Redesigning a nanobody against 2,4-dihydroxyhept-2-ene-1,7-dioic acid aldolase

The surface this nanobody covers is mostly helical, with a short piece of strand and some loop alongside, and it mixes hydrophobic side chains with charged ones. It belongs to 2,4-dihydroxyhept-2-ene-1,7-dioic acid aldolase from Gammaproteobacteria, and the sequence used may be just one domain. Every structure here, and every rise, fall or tie in affinity, is a computed estimate rather than a measurement.

Target: MFQAQTTVQAQKADKYIKTLAKHFSKKVTVENNEGVSKIIFSMGTCKMTLNNDTISLHCESSHQDGLEVVKDIISSHLIMLKELRSISIEWQDEMLIKD

Starting nanobody: QVQLVESGGGLVQAGDSLRLSCAASGRTFSIAAMGWFRQALGKEREFVAVITGLSRRTYYTDSVKGRFTISRDNAKNTVYLQMNSLKPEDTAVYYCARDDYGLGGLDRGPSFYDYWGQGTQVTVSS

In silico complex, binder last:
Amino acid sequence: MFQAQTTVQAQKADKYIKTLAKHFSKKVTVENNEGVSKIIFSMGTCKMTLNNDTISLHCESSHQDGLEVVKDIISSHLIMLKELRSISIEWQDEMLIKD
Amino acid sequence: QVQLVESGGGLVQAGDSLRLSCAASGRTFSIAAMGWFRQALGKEREFVAVITGLSRRTYYTDSVKGRFTISRDNAKNTVYLQMNSLKPEDTAVYYCARDDYGLGGLDRGPSFYDYWGQGTQVTVSS
Repeated sequence: MFQAQTTVQAQKADKYIKTLAKHFSKKVTVENNEGVSKIIFSMGTCKMTLNNDTISLHCESSHQDGLEVVKDIISSHLIMLKELRSISIEWQDEMLIKD
Repeated sequence: QVQLVESGGGLVQAGDSLRLSCAASGRTFSIAAMGWFRQALGKEREFVAVITGLSRRTYYTDSVKGRFTISRDNAKNTVYLQMNSLKPEDTAVYYCARDDYGLGGLDRGPSFYDYWGQGTQVTVSS
């Protein structure tokens, strides 16, 4: 399982998670729980978690190239949000090995 | 409002090269995934290539790998398809497509693309 994580700061973080979740739900399955939204793509997922003014983003895929596309999808949409237009998004990548 | 206009099609011989261009209008070109599809007479539109917006990752259908190259120039809002070593089976109308959701990098079907050009004919004679 390939993973990538990042965080972004926004005063409107709660609204932004809801806006993104609603947007993607027009094309893919989105699971919403209090403060957490999970976007389910054909070859990966992204979980968005609200912590005060922080959005934590956790992307997963069983394929490395699938992970890279999920990261692109999420980054593209984050920088369309007003507070985030000029940020540089840095992902921390890792591969989970089950023991 | 997004408009896509393809150009560069024509009649060529097998083994020749051709470069297609797609001029895009509208905002946020640099973050959209851009794709090329083709439709041969009597067949369904099929995926050819896609380039993602931010990381510019590229993906190709197997029959064109090593022969076709997709690229983009964000300053000119243009995506290109360089087609080398053309074969008669490459004969088709080629369509530029834009995917604002980015899903085309994961799913290669035309239903995930929001905007389409008018198409440009490519004919490869033997």

Numbering runs sequentially along each chain, without an antibody scheme. At the outset, CDR1 and CDR2 lie along the target's helical stretch from D65 to M80, while CDR3 reaches the patches around its K27 and F41. Mutations are always in the nanobody, and each design is built on and compared with the baseline, the best design so far.

The first design changes L to F at position 54, R to L at 57 and G to K at 102, and is predicted to lose a great deal of affinity. In the baseline, L54 rests on target S75 and S76, R57 lies against target E68, and G102 grazes target V69 and I73. The variant cannot be placed reliably. Extra bulk at 54 or a lysine near hydrophobic residues could be responsible, but the effects cannot be separated.

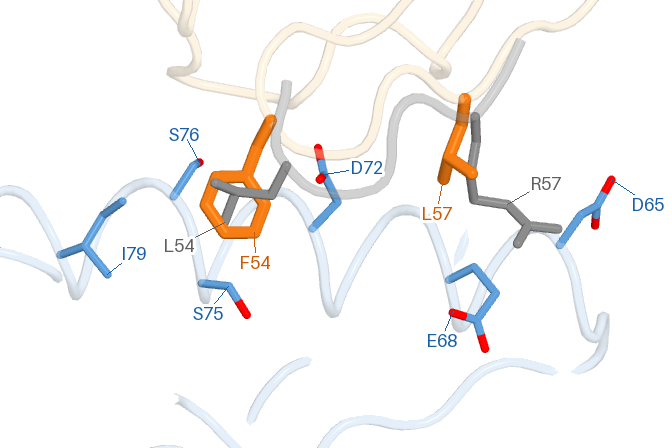
L54F and R57L near target E68, S75 and S76, with old side chains gray, new ones orange and target residues blue. Each close-up shows one of several predicted models, with close polar atoms joined by dashes; a bond that most other predictions lack is treated as absent in the text.

With G to A at position 53, computed affinity moves upward. The glycine has no lasting contact, whereas the backbones of A53 and its neighbor L54 now hydrogen bond to target D72, and the bond from nanobody T52 to that aspartate goes. Alanine may steady CDR2 in a shape that offers its main chain to the carboxylate. This becomes the baseline.

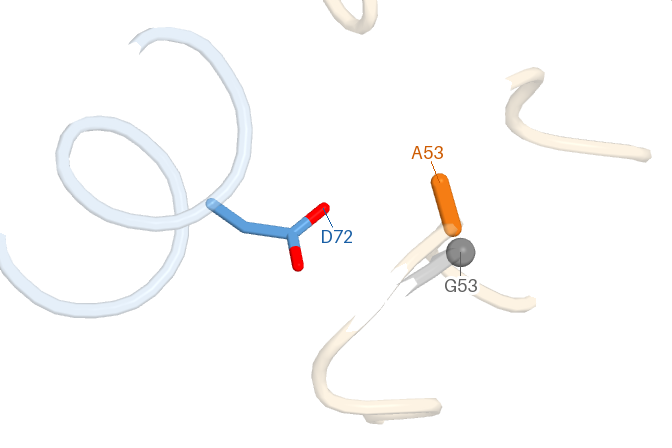
G53A beside target D72.

Relative to that baseline, Y to I at position 101 probably binds worse in the prediction. The tyrosine lies against target H23, F24 and K27, and with isoleucine no dependable binding mode emerges. A branched aliphatic group seems a poor substitute for a flat ring here.

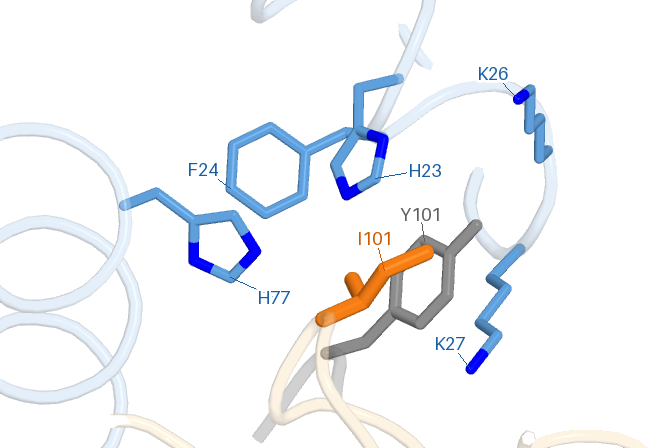
Y101I near target H23, F24 and K27.

Changing L to T at position 106 is expected to cost affinity. The leucine sits among target F41, M43, G66, V69, V70 and I73, a largely nonpolar patch. Threonine leaves the complex uncertain, plausibly because it is too short and polar to fill that space.

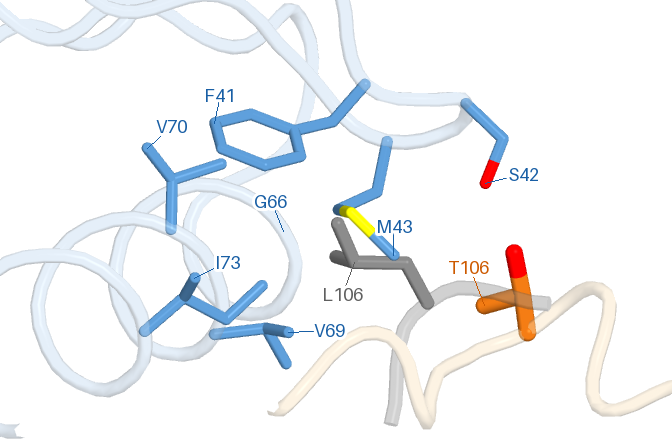
L106T among target F41, M43, V69 and I73.

Under Y to Q at position 59, modelled affinity falls steeply. The tyrosine covers target D65 and V69, and the glutamine variant finds no convincing position on the target. A flexible amide presumably cannot replace the ring's broad face.

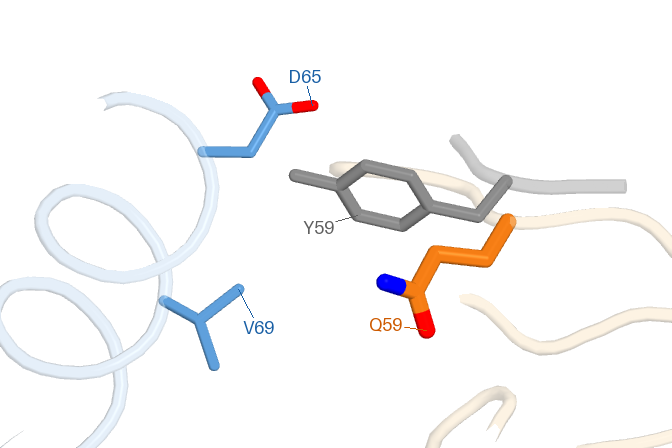
Y59Q beside target D65 and V69.

A design with R to L at position 57, Y to F at 59 and D to E at 114 is predicted to bind better. L57 gives up the arginine's salt bridge to target D65, keeps the contact with E68 and adds one with V69. F59 covers the same target residues as the tyrosine, and E114 preserves the salt bridge to target K27. More hydrophobic cover over V69 may explain the gain, though no single mutation can take the credit. All three carry forward.

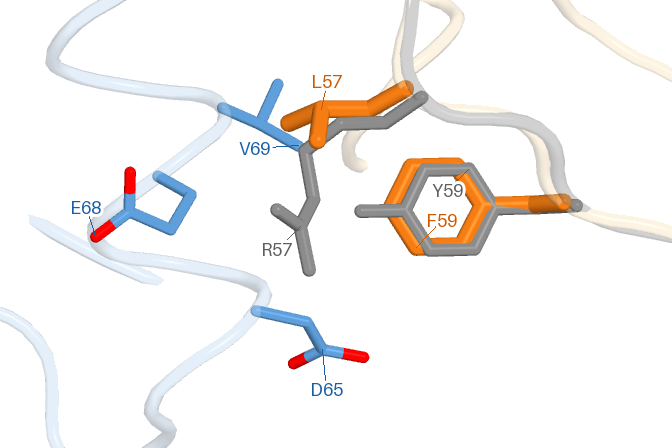
R57L and Y59F near target D65, E68 and V69.

The variant with I to L at position 31 gains predicted affinity. Both side chains lean on target I79 and M80, so the contacts do not explain the difference, although leucine's branching may fit this greasy spot better. L31 joins the baseline.

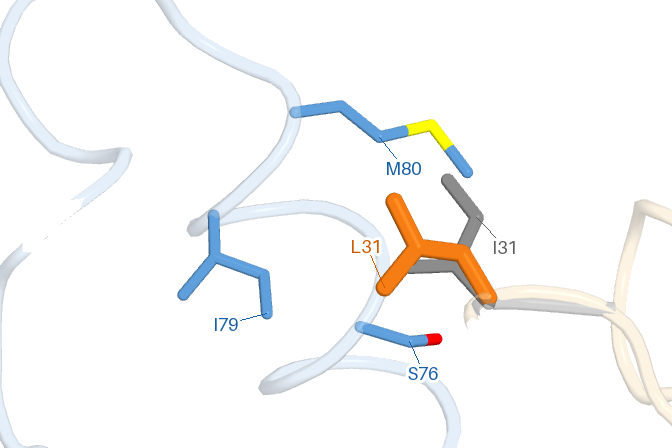
I31L near target S76, I79 and M80.

With R to G at position 56, Y to H at 101 and E to D at 114, computed affinity goes down. Position 56 stays out of steady contact, and D114 still pairs with target K27. H101 keeps the tyrosine's partners and even adds a hydrogen bond to the backbone of target H23. The cause of the loss is not evident from these contacts.

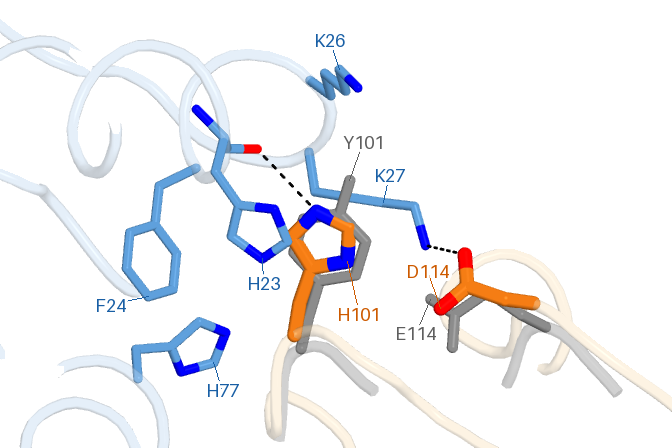
Y101H and E114D near target H23, F24 and K27.

Changing R to P at position 108 probably leaves modelled binding about the same. Neither residue engages the target consistently. Elsewhere, nanobody T52 settles against target V69 while nanobody D107 loses its hydrogen bond to target S42, changes that may offset each other. The baseline keeps its arginine.

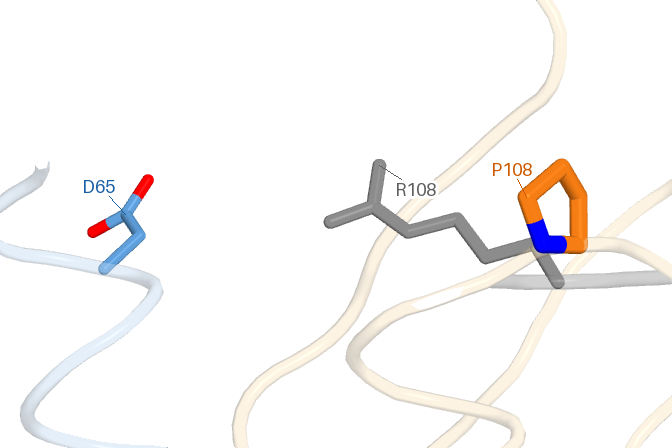
R108P with target D65.

Combining F to Y at position 59, Y to F at 101 and L to A at 106 is expected to weaken binding greatly. No reliable complex remains to inspect. The aromatic swaps only add or remove a hydroxyl, while alanine removes most of the side chain that meets target F41, V69 and I73. That makes 106 a natural suspect, though it is not isolated here.

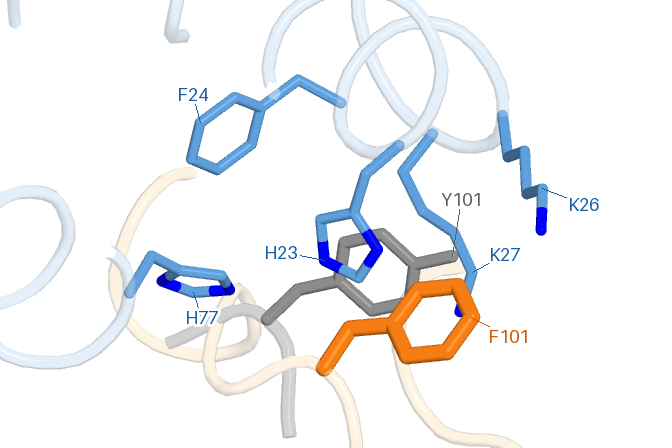
Y101F near target H23, F24 and K27.

Under L to N at position 106 and D to L at 107, predicted affinity drops sharply. A polar amide replaces the leucine on the hydrophobic patch, and the new leucine lacks the carboxylate with which D107 bonds to target S42. Either could contribute, and the variant's placement is too uncertain to tell.

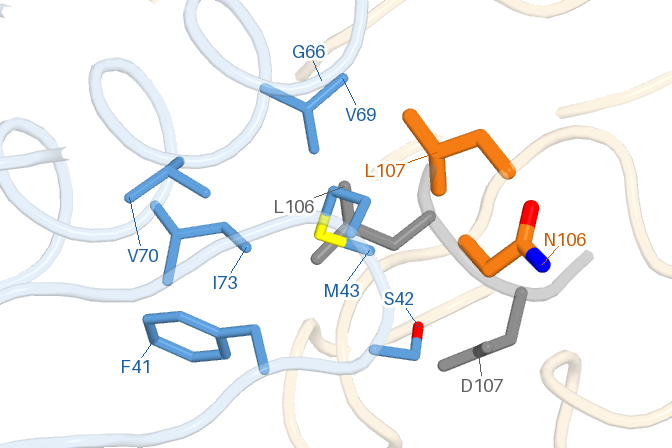
L106N and D107L near target F41, S42 and I73.

Against the baseline, Y to R at position 101 binds far worse in the model. The ring against target H23, F24 and K27 gives way to a flexible cation, and no well-defined complex results. Repulsion from the target's K26 and K27 may compound the loss of the ring.

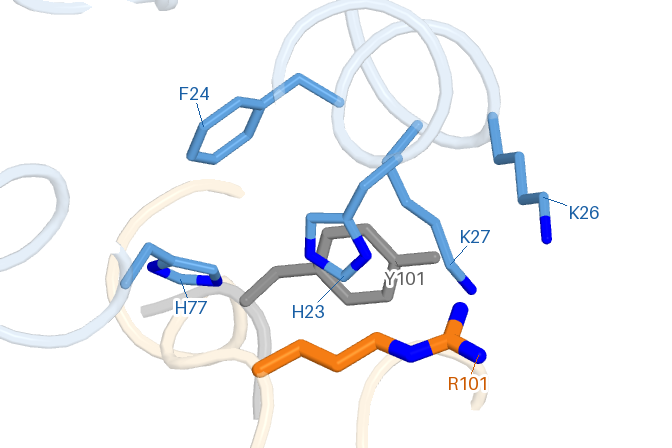
Y101R near target H23, F24, K26 and K27.

The design with L to I at position 31, T to H at 52 and Y to Q at 101 is predicted to lose much of its affinity. It undoes the leucine beside target I79 and M80, puts a ring where threonine just brushes target V69 and D72, and removes the ring at 101. With no trustworthy structure, the blame cannot be divided.

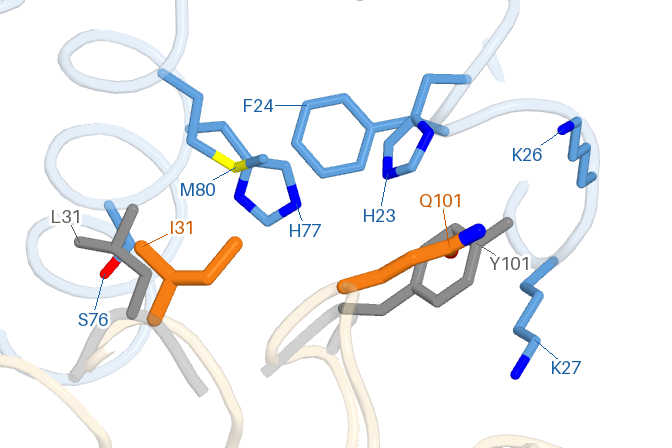
Y101Q and L31I near target H23, F24, K27 and M80.

With L to I at position 31, L to R at 57 and Y to F at 101, computed affinity moves far downward. I31 touches target S76 and M80 but leaves I79, and R57 regains its salt bridge to target D65 but leaves V69. F101 keeps the tyrosine's partners and adds target K26. Lost hydrophobic contact may matter, as may the missing hydroxyl, and the restored salt bridge does not rescue the design.

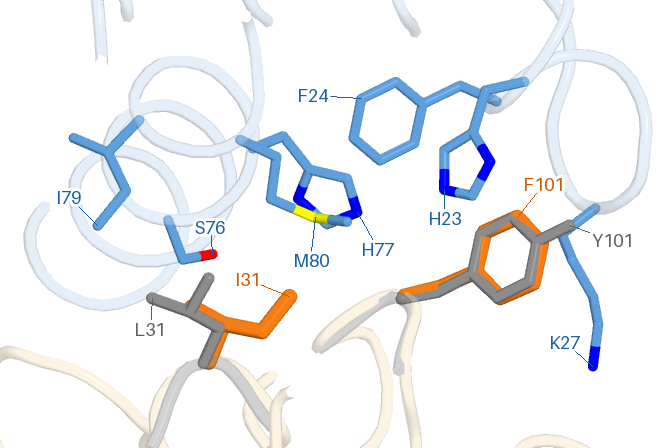
Y101F and L31I near target H23, K27, S76 and M80.

Changing D to S at position 100, G to R at 105 and L to K at 106 probably makes binding far worse, by the prediction. In the baseline, the D100 backbone bonds to target H77, G105 skims target V69, and L106 covers target F41, V69 and I73. The variant cannot be docked with any certainty, perhaps because long positive side chains now face nonpolar surface.

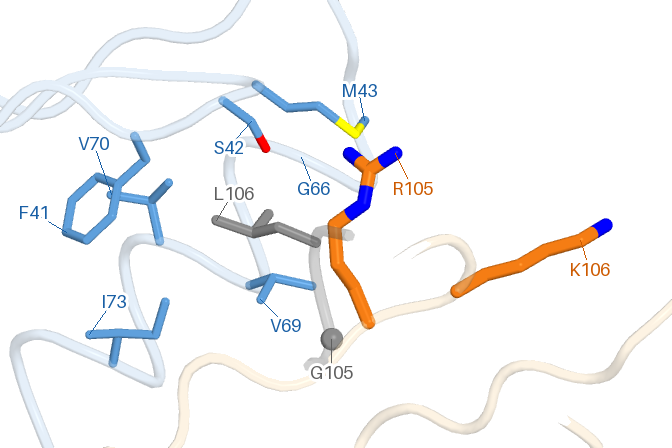
L106K and G105R, laid onto the earlier design's pose, near target F41, V69 and I73.

The variant with S to A at position 55 and F to S at 112 is expected to gain affinity. A55 loses the serine's side-chain bond to target D72 but keeps the backbone one. Position 112 makes no persistent contact either way, yet the backbone of neighboring S111 now bonds to target K27, perhaps through a small rearrangement of CDR3. The pair carries forward together.

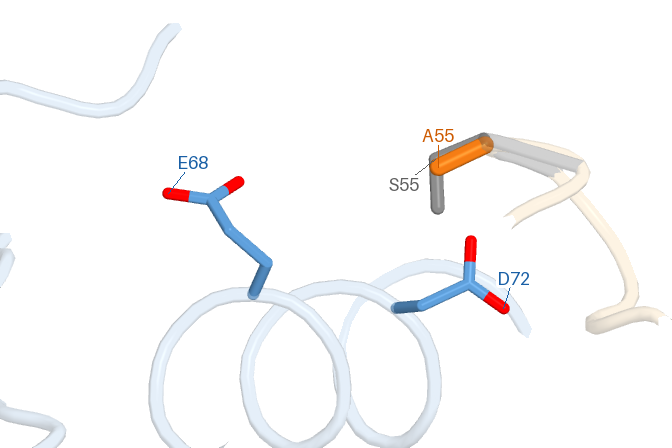
S55A beside target E68 and D72.

Under Y to W at position 101, G to R at 102 and L to Q at 103, modelled affinity falls a long way. W101 keeps the tyrosine's partners and reaches target H77, while R102 lies against target K27. Q103 abandons the leucine's seat on target K27, V28 and F41 and only grazes S42, M43 and V69. The whole nanobody shifts: its L31 and L54 leave target I79, and its A55 loses target D72. New contacts from its L31 and T52 apparently do not compensate.

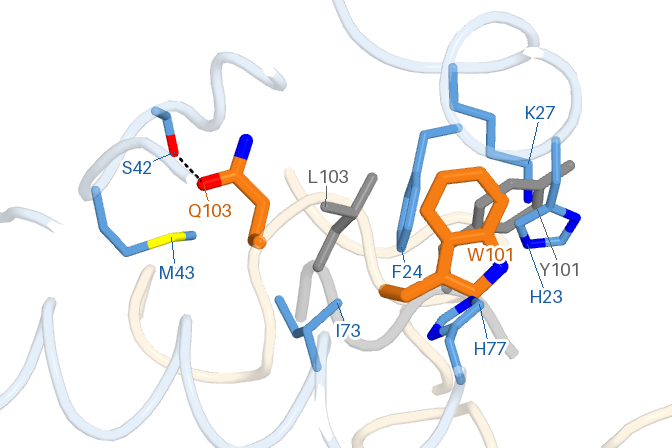
Y101W and L103Q near target H23, F24, K27, S42 and M43.

A design with A to D at position 53, D to R at 100 and G to L at 105 is predicted to bind far worse than the baseline. It sets a carboxylate where the backbone bonds to target D72, reverses the charge near target H77 and adds bulk beside target V69. No credible complex is found, so repulsion and crowding remain conjectures.

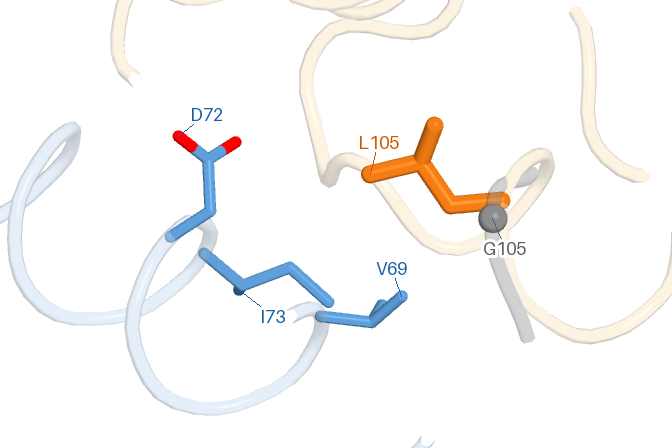
G105L near target V69, D72 and I73.

The best design overall carries I31L, G53A, S55A, R57L, Y59F, F112S and D114E. It is predicted to bind far better than the starting nanobody, and its interface is modelled with confidence.

Final nanobody: QVQLVESGGGLVQAGDSLRLSCAASGRTFSLAAMGWFRQALGKEREFVAVITALARLTFYTDSVKGRFTISRDNAKNTVYLQMNSLKPEDTAVYYCARDDYGLGGLDRGPSSYEYWGQGTQVTVSS

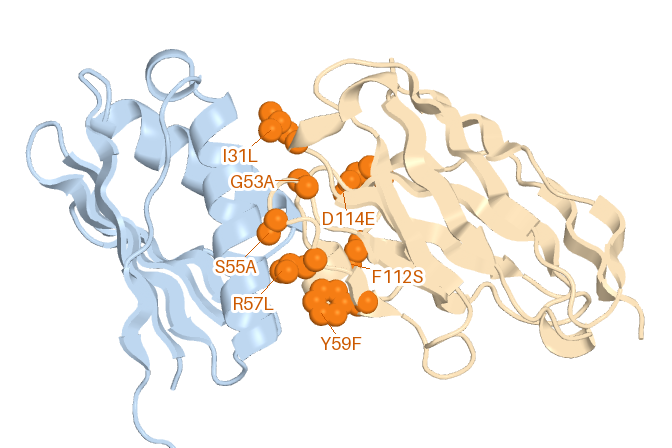
The final complex, with the target pale blue, the nanobody pale orange and side chains that differ from the start as orange spheres.

The predictions favor a binder that covers this target's hydrophobic patches with well-fitted side chains. In CDR3, that means tyrosine at 101 against target H23, F24 and K27, leucine at 103 on target V28 and F41, and leucine at 106 on target F41, V69 and I73. Along the helix they favor leucine at 31 and 54 beside target I79, and leucine at 57 with an aromatic ring at 59 over target V69.

The favored polar contacts come largely from the main chain: positions 53 to 55 bond to target D72, with alanine at 53 and 55, while 100 bonds to target H77 and 111 to target K27. An acidic side chain at 114 also pairs with that lysine. The predictions argue against replacing Y101, putting small or polar residues at 106, or losing the ring at 59. More tentatively, since these changes only come in combinations, they discourage bulk at the glycines 102 and 105 and an acid at 53.